# Shaping a nanobody against a RelE/ParE family toxin

The target is a type II toxin-antitoxin system toxin of the RelE/ParE family, from Alphaproteobacteria, and the sequence may be one domain of it. The site spans its N-terminal strand and the helices that follow.

Target sequence: MNFAFTPDAQVDLLDIGETIARDNPERAATYIEELLDRTAQIAGQPNLYRQRPEWGGAVRSARFGSYLILFETSDEGVTILRYLHGRRDIGTIMSEEPE

Starting nanobody (VHH): QVQLQESGGGLVQPGGSLRLSCAASGSIDIILYSGWYRQTPGNQRELVATIFIWGSIDYADSLKGRFTISRENAENTVYLQMNSLKPEDTAIYYCKYRVFLSSGRGEDYWGQGTQVTVSS

Modelled complex:
Amino acid sequence: MNFAFTPDAQVDLLDIGETIARDNPERAATYIEELLDRTAQIAGQPNLYRQRPEWGGAVRSARFGSYLILFETSDEGVTILRYLHGRRDIGTIMSEEPE
Amino acid sequence: QVQLQESGGGLVQPGGSLRLSCAASGSIDIILYSGWYRQTPGNQRELVATIFIWGSIDYADSLKGRFTISRENAENTVYLQMNSLKPEDTAIYYCKYRVFLSSGRGEDYWGQGTQVTVSS
């Protein structure tokens, strides 16, 4: 299954990498690679992951460490919506704007 | 598949400058990092500079202040500005991209290499 990233998801990746890199530059690179590998795994079998209709009709989520990977499925494939820290107010964030 | 186009090498006098460029084309979703390595005869490839998707830059210690890496995201191009060149900078320079493809695989791509020669 092919997948694509929203602009918001790309910004989320940059923010995660930058945050980790402040304290551990080597770990930032390995962490982002692990996160992208998990993203590819999710896109291969998206229906195994919890539906989150409270955040959007086709939205599903998967956990990676302290982060949630939010994505949606369609006939065209998987779209990665966000990478958000689990402590954040996900409901408010998801209601603000899609990109 | 990803294709890399390197340019900017050549012959220059000590103290001179060169600007290398490396454009990536093809099916690319994420460029995790890109950068430059160099190799002299009889030695392993060594890091020159890397720029990560989040903007962090890693330079070889001996090259800080003389070499500057930058990128243009709209055209998937990475640049290496080399100033105050010395004969010991003579090497083949290779660009490298670490990418994620739409197939969900992370892969490394290397340029063909471009010769930089610094001599009087």
């Amino acid at each position: 299954m092919n997948f694509a990233f929203t602009p918001d998801a790309q910004v989320d990746l940059l923010d995660i990498g930058e945050t980790i890199a402040r304290d551990n530059p080597e770990r930032a690179a390995t962490y982002i690679e692990e996160l992208l590998d998990r993203t590819a795994q999710i896109a291969g079998q998206p229906n195994l992951y919890r539906q989150r209709p409270e955040w959007g009709g086709a939205v599903r989520s998967a956990r990676f460490g302290s982060y949630l990977i939010l994505f949606e499925t369609s006939d065209e494939g998987v779209t990665i919506l966000r990478y958000l820290h689990g402590r954040r107010d996900i409901g408010t964030i998801m209601s603000e704007e899609p990109e | 598949q990803v294709q890399l186009q390197e340019s900017g090498g050549g012959l220059v006098q000590p103290g001179g400058s060169l600007r290398l460029s490396c454009a990536a084309s093809g099916s690319i979703d994420i460029i995790l990092y890109s950068g430059w390595y160099r190799q002299t005869p009889g030695n392993q490839r060594e890091l020159v500079a890397t720029i990560f998707i989040w903007g962090s830059i890693d330079y070889a210690d001996s090259l800080k202040g003389r070499f500057t890496i930058s990128r243009e995201n709209a055209e998937n191009t990475v640049y290496l500005q080399m100033n105050s060149l010395k004969p010991e900078d003579t090497a083949i320079y290779y660009c490298k991209y670490r990418v994620f493809l739409s197939s969900g695989r992370g892969e490394d791509y290397w340029g063909q290499g471009t010769q930089v020669t610094v001599s009087s």

All structures and outcomes here are computed, and none has been tested by experiment. Numbering is sequential along each chain, without an antibody scheme. Each design is compared with the parent, the best design so far.

## The loops along the target's helices

Design 1. What is the predicted verdict on four substitutions together: L to I at position 32, F to Y at 100, S to G at 102 and G to Y at 104?

Result: Unfavorable, with weaker predicted binding. In the parent, L32 in CDR1 rests against target I32 and E33, and F100 in CDR3 against target L36. Binder S102 and G104 only graze the target. The variant cannot be placed reliably, and no single substitution can be blamed.

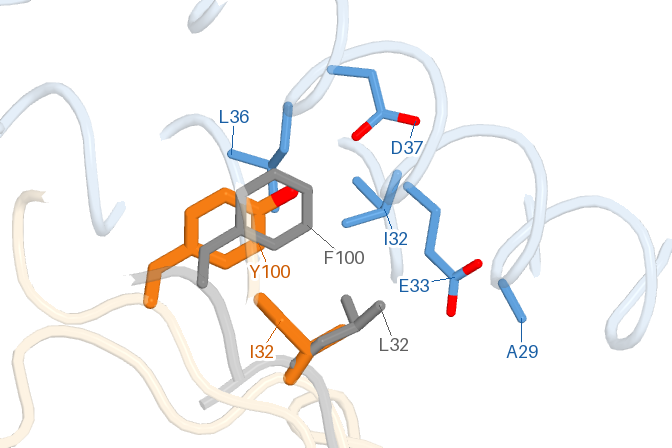
F to Y at 100 and L to I at 32 near target I32, E33 and L36, with old side chains gray, new ones orange and target residues blue. The close-ups each come from a single predicted structure, whose polar contacts are dashed; a bond that most other predictions lack is treated as absent in the text.

Design 2. Does F to I at position 100 push predicted affinity up or down?

Result: Down, sharply. No dependable pose remains. Isoleucine is hydrophobic too, but probably lacks the reach and flat face that the ring offers target L36.

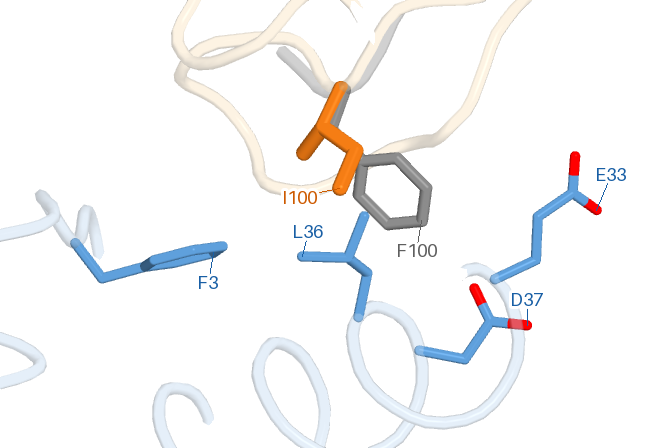
F to I at 100, laid onto the parent's pose, near target F3 and L36.

Design 3. Would G to A at position 104 be expected to bind better or worse?

Result: About the same. Glycine brushes target F3 and A40, and alanine only A40. This edge of CDR3 seems to have room for a methyl group but little use for it.

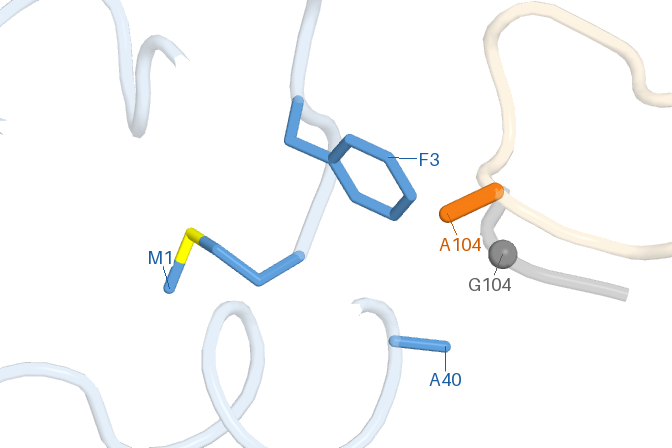
G to A at 104 near target M1, F3 and A40.

Design 4. What is the verdict on F to L at position 52?

Result: Unfavorable, with much weaker predicted binding. F52 in CDR2 lies against target A29, and with leucine the pose becomes uncertain. A broad ring may be needed to cover so small a side chain.

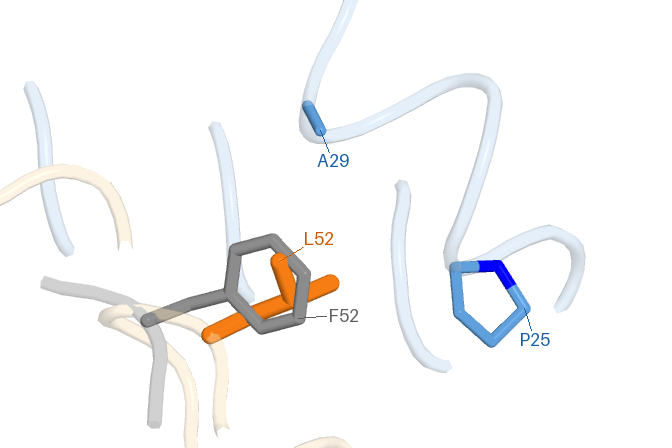
F to L at 52 near target P25 and A29.

Design 5. Does G to I at position 106 raise or lower predicted affinity?

Result: It rises, and this design becomes the parent. Glycine at this CDR3 position makes no lasting contact, whereas isoleucine packs against target E33, plausibly along the glutamate's nonpolar stem. That appears to outweigh binder L32 losing contact with target I32.

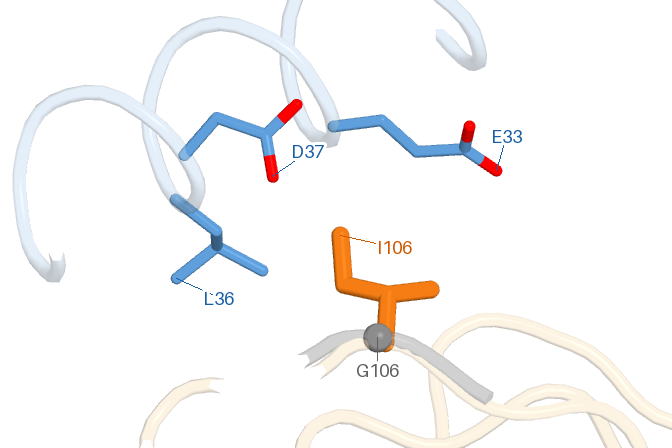
G to I at 106 near target E33, L36 and D37.

## The CDR2 tip and the patch around target L36

Design 6. Is W to M at position 54 expected to bind better or worse?

Result: Far worse. W54 in CDR2 spreads across target G17, E18, A21, A28, A29 and I32, where small side chains leave room for a large ring. Methionine yields no trustworthy pose, perhaps because it is too slender and flexible.

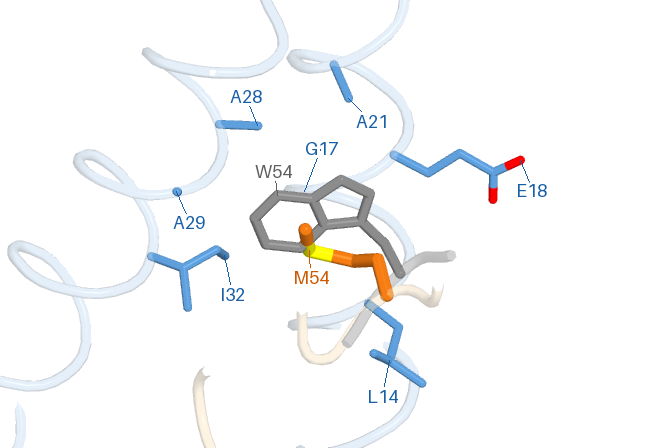
W to M at 54 near target G17, E18, A28 and I32.

Design 7. What is the verdict on combining L to A at position 32, Y to N at 33, S to T at 56 and G to S at 104?

Result: Unfavorable, with a large predicted loss and no reliable pose. The parent's L32 contacts target E33 and L36, while its Y33, S56 and G104 only skim the surface. Shrinking two CDR1 side chains may remove support, but neither change is tested alone.

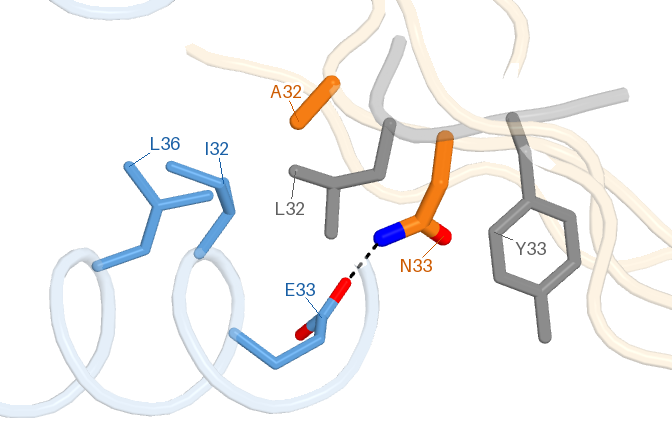
L to A at 32 and Y to N at 33 near target I32, E33 and L36.

Design 8. Does F to Y at position 100, by itself, move predicted affinity up or down?

Result: Down. F100 now nestles among target F3, F5, L36 and A40. Tyrosine hydrogen-bonds to the backbone of target L36 but gives up packing against A40. The new bond may not repay the cost of putting a hydroxyl in a nonpolar patch.

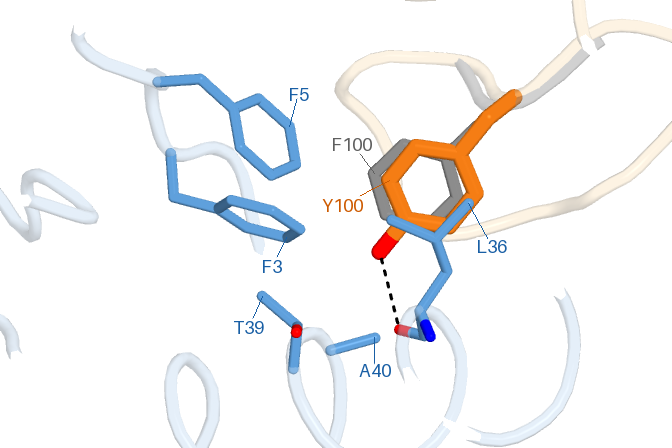
F to Y at 100 near target F3, F5, L36 and A40.

Design 9. Should we expect better or worse binding from Y to W at position 33, F to Y at 100, S to R at 102 and I to L at 106?

Result: Far worse. Binder positions 33 and 102 stay peripheral, L106 keeps the contact with target E33, and binder L32 regains target I32. Y100 hydrogen-bonds to the target backbone at L36 and A40. That tyrosine is unfavorable alone, but the contacts do not explain the larger drop.

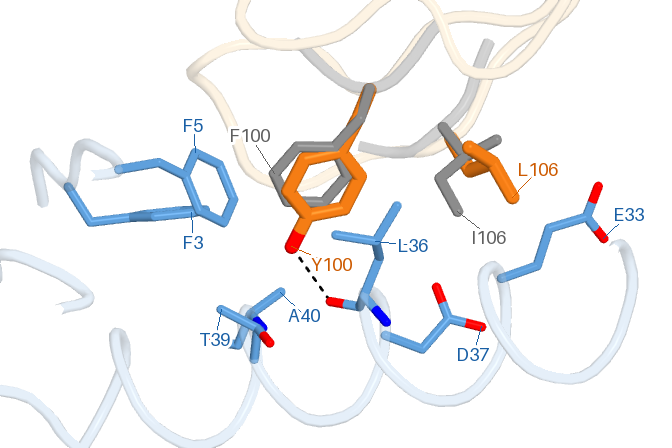
F to Y at 100 and I to L at 106 near target F3, E33, L36 and A40.

Design 10. What is the verdict on W to F at position 54?

Result: Unfavorable, with much weaker predicted binding. Tryptophan's wide footprint across the target helices gives way to an uncertain pose. Being aromatic is apparently not enough here.

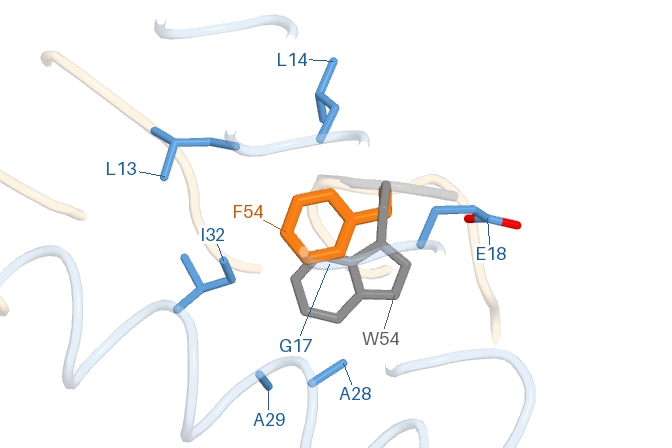
W to F at 54 near target L14, G17, A28 and I32.

Design 11. Does W to I at position 54 send predicted affinity up or down?

Result: Neither, it seems, so tryptophan stays. Isoleucine retains only target G17, and binder I106 loses target E33, while binder S102 gains a backbone hydrogen bond with target F3. A shifted fit may compensate, but the contacts leave unclear why methionine and phenylalanine cannot do likewise.

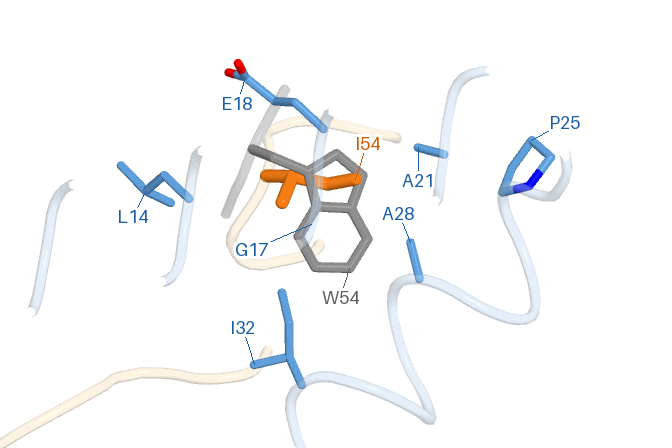
W to I at 54 near target G17, E18, A21 and I32.

## The N-terminal strand and neighboring helices

Design 12. Is S to D at position 103 expected to bind better or worse?

Result: About the same. This CDR3 serine lightly touches target M1 and F3, while aspartate has no steady partner and probably faces solvent. Binder D29 also loses contact with target F5, at no evident net cost.

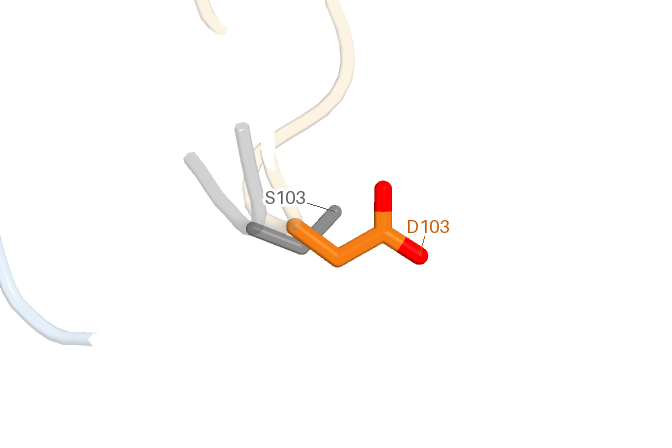
S to D at 103, with no target residue close enough to be drawn.

Design 13. What is the verdict on G to E at position 104?

Result: Indifferent, with no real predicted change. Glutamate gives up glycine's faint contacts with target F3 and A40. Binder S102 gains packing against target F3, while binder L32 loses target E33. Position 104 again looks peripheral.

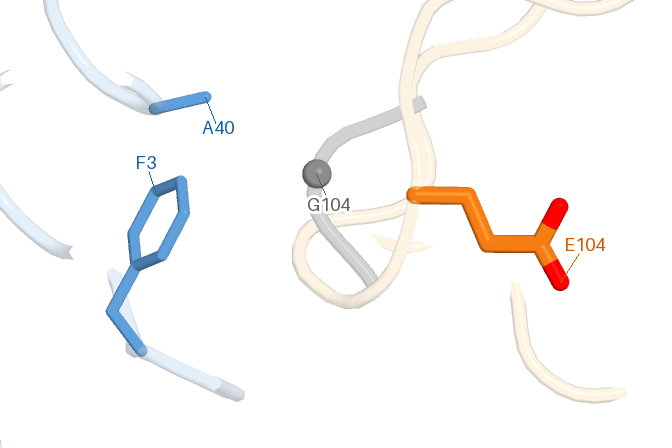
G to E at 104 near target F3 and A40.

Design 14. Does D to A at position 29 push predicted affinity up or down?

Result: Up, by a wide margin, making this the parent. Both residues at this CDR1 position pack against target F5, but alanine likely spares the cost of holding a charge beside a nonpolar ring. Binder S102 also gains the backbone hydrogen bond with target F3, although that bond came with no net gain in design 11.

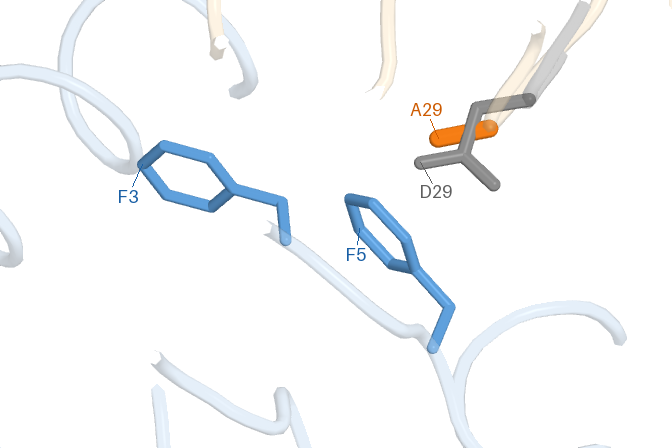
D to A at 29 near target F3 and F5.

Design 15. Would I to F at position 106 be expected to bind better or worse?

Result: Worse. The ring extends beyond target E33 to L36 and D37. However, binder R98 stops packing against target E33, and binder L32 trades target L36 for I32. The extra bulk may displace useful neighbors.

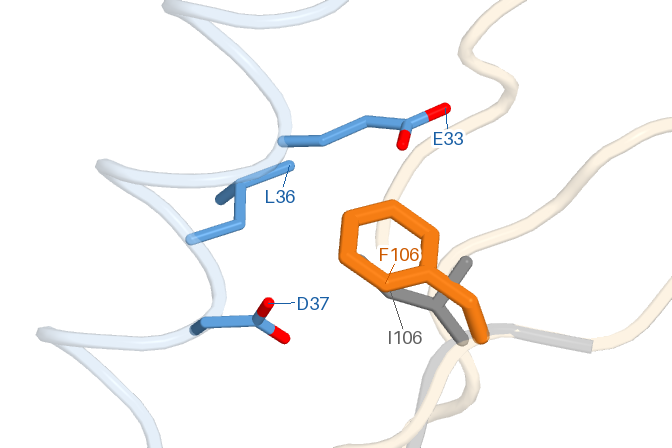
I to F at 106 near target E33, L36 and D37.

Design 16. What is the verdict on L to I at position 32, I to L at 53, S to R at 56 and S to R at 102?

Result: Favorable, with stronger predicted binding, and all four carry forward. Binder I32 adds target E33 to its contact with L36. In CDR2, position 53 moves from target L14 to L13, and position 56 exchanges a slight touch on target A21 for packing against P25. Binder W54 loses target A21, while R102 keeps the backbone bond with target F3. Credit cannot be assigned to any one substitution.

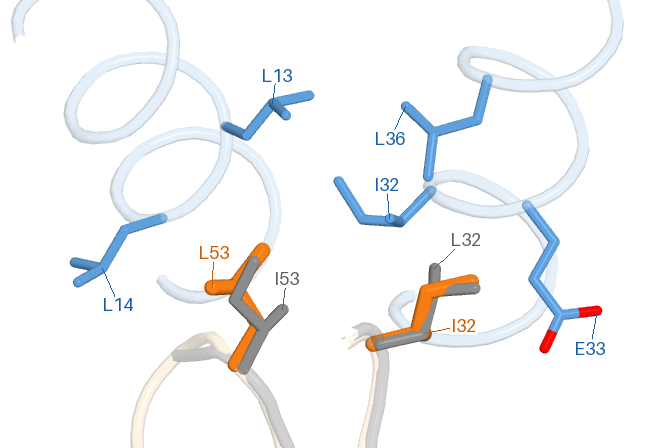
L to I at 32 and I to L at 53 near target L13, L14, E33 and L36.

## What the target wants

Design 16 is the best overall, with a confidently modelled interface and far stronger predicted binding than the start. It carries the substitutions from designs 5, 14 and 16.

Final nanobody: QVQLQESGGGLVQPGGSLRLSCAASGSIAIIIYSGWYRQTPGNQRELVATIFLWGRIDYADSLKGRFTISRENAENTVYLQMNSLKPEDTAIYYCKYRVFLRSGRIEDYWGQGTQVTVSS

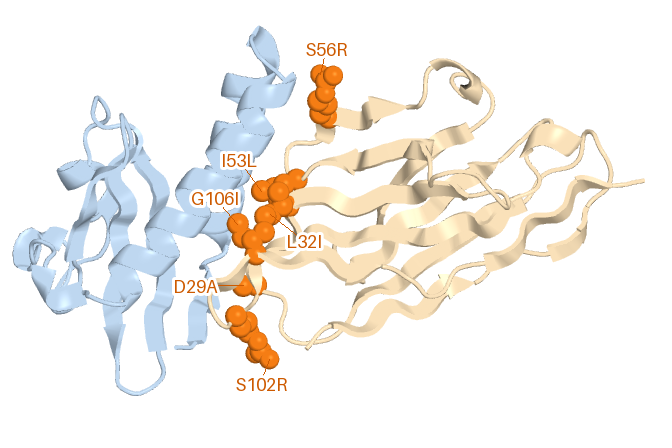
The final complex, target pale blue and binder pale orange, with side chains that differ from the start as orange spheres.

The predictions favor a largely nonpolar binder surface. Phenylalanine suits position 100, against target F3, F5, L36 and A40, and position 52, over target A29. Tryptophan at 54 spans the helices, with isoleucine the only tested replacement that holds level. Small, uncharged alanine at 29 suits target F5, and isoleucine at 106 suits target E33.

The best model also uses aliphatic side chains at binder positions 30, 32 and 53, R56 against target P25, a salt bridge from R98 to target E33, and a backbone bond from position 102 to target F3, though none is tested in isolation. Binder positions 103 and 104 tolerate the single changes tried.

The predictions argue against aspartate at 29, leucine at 52, methionine or phenylalanine at 54, isoleucine or tyrosine at 100, and phenylalanine at 106. An added contact or hydrogen bond does not by itself mean stronger predicted binding.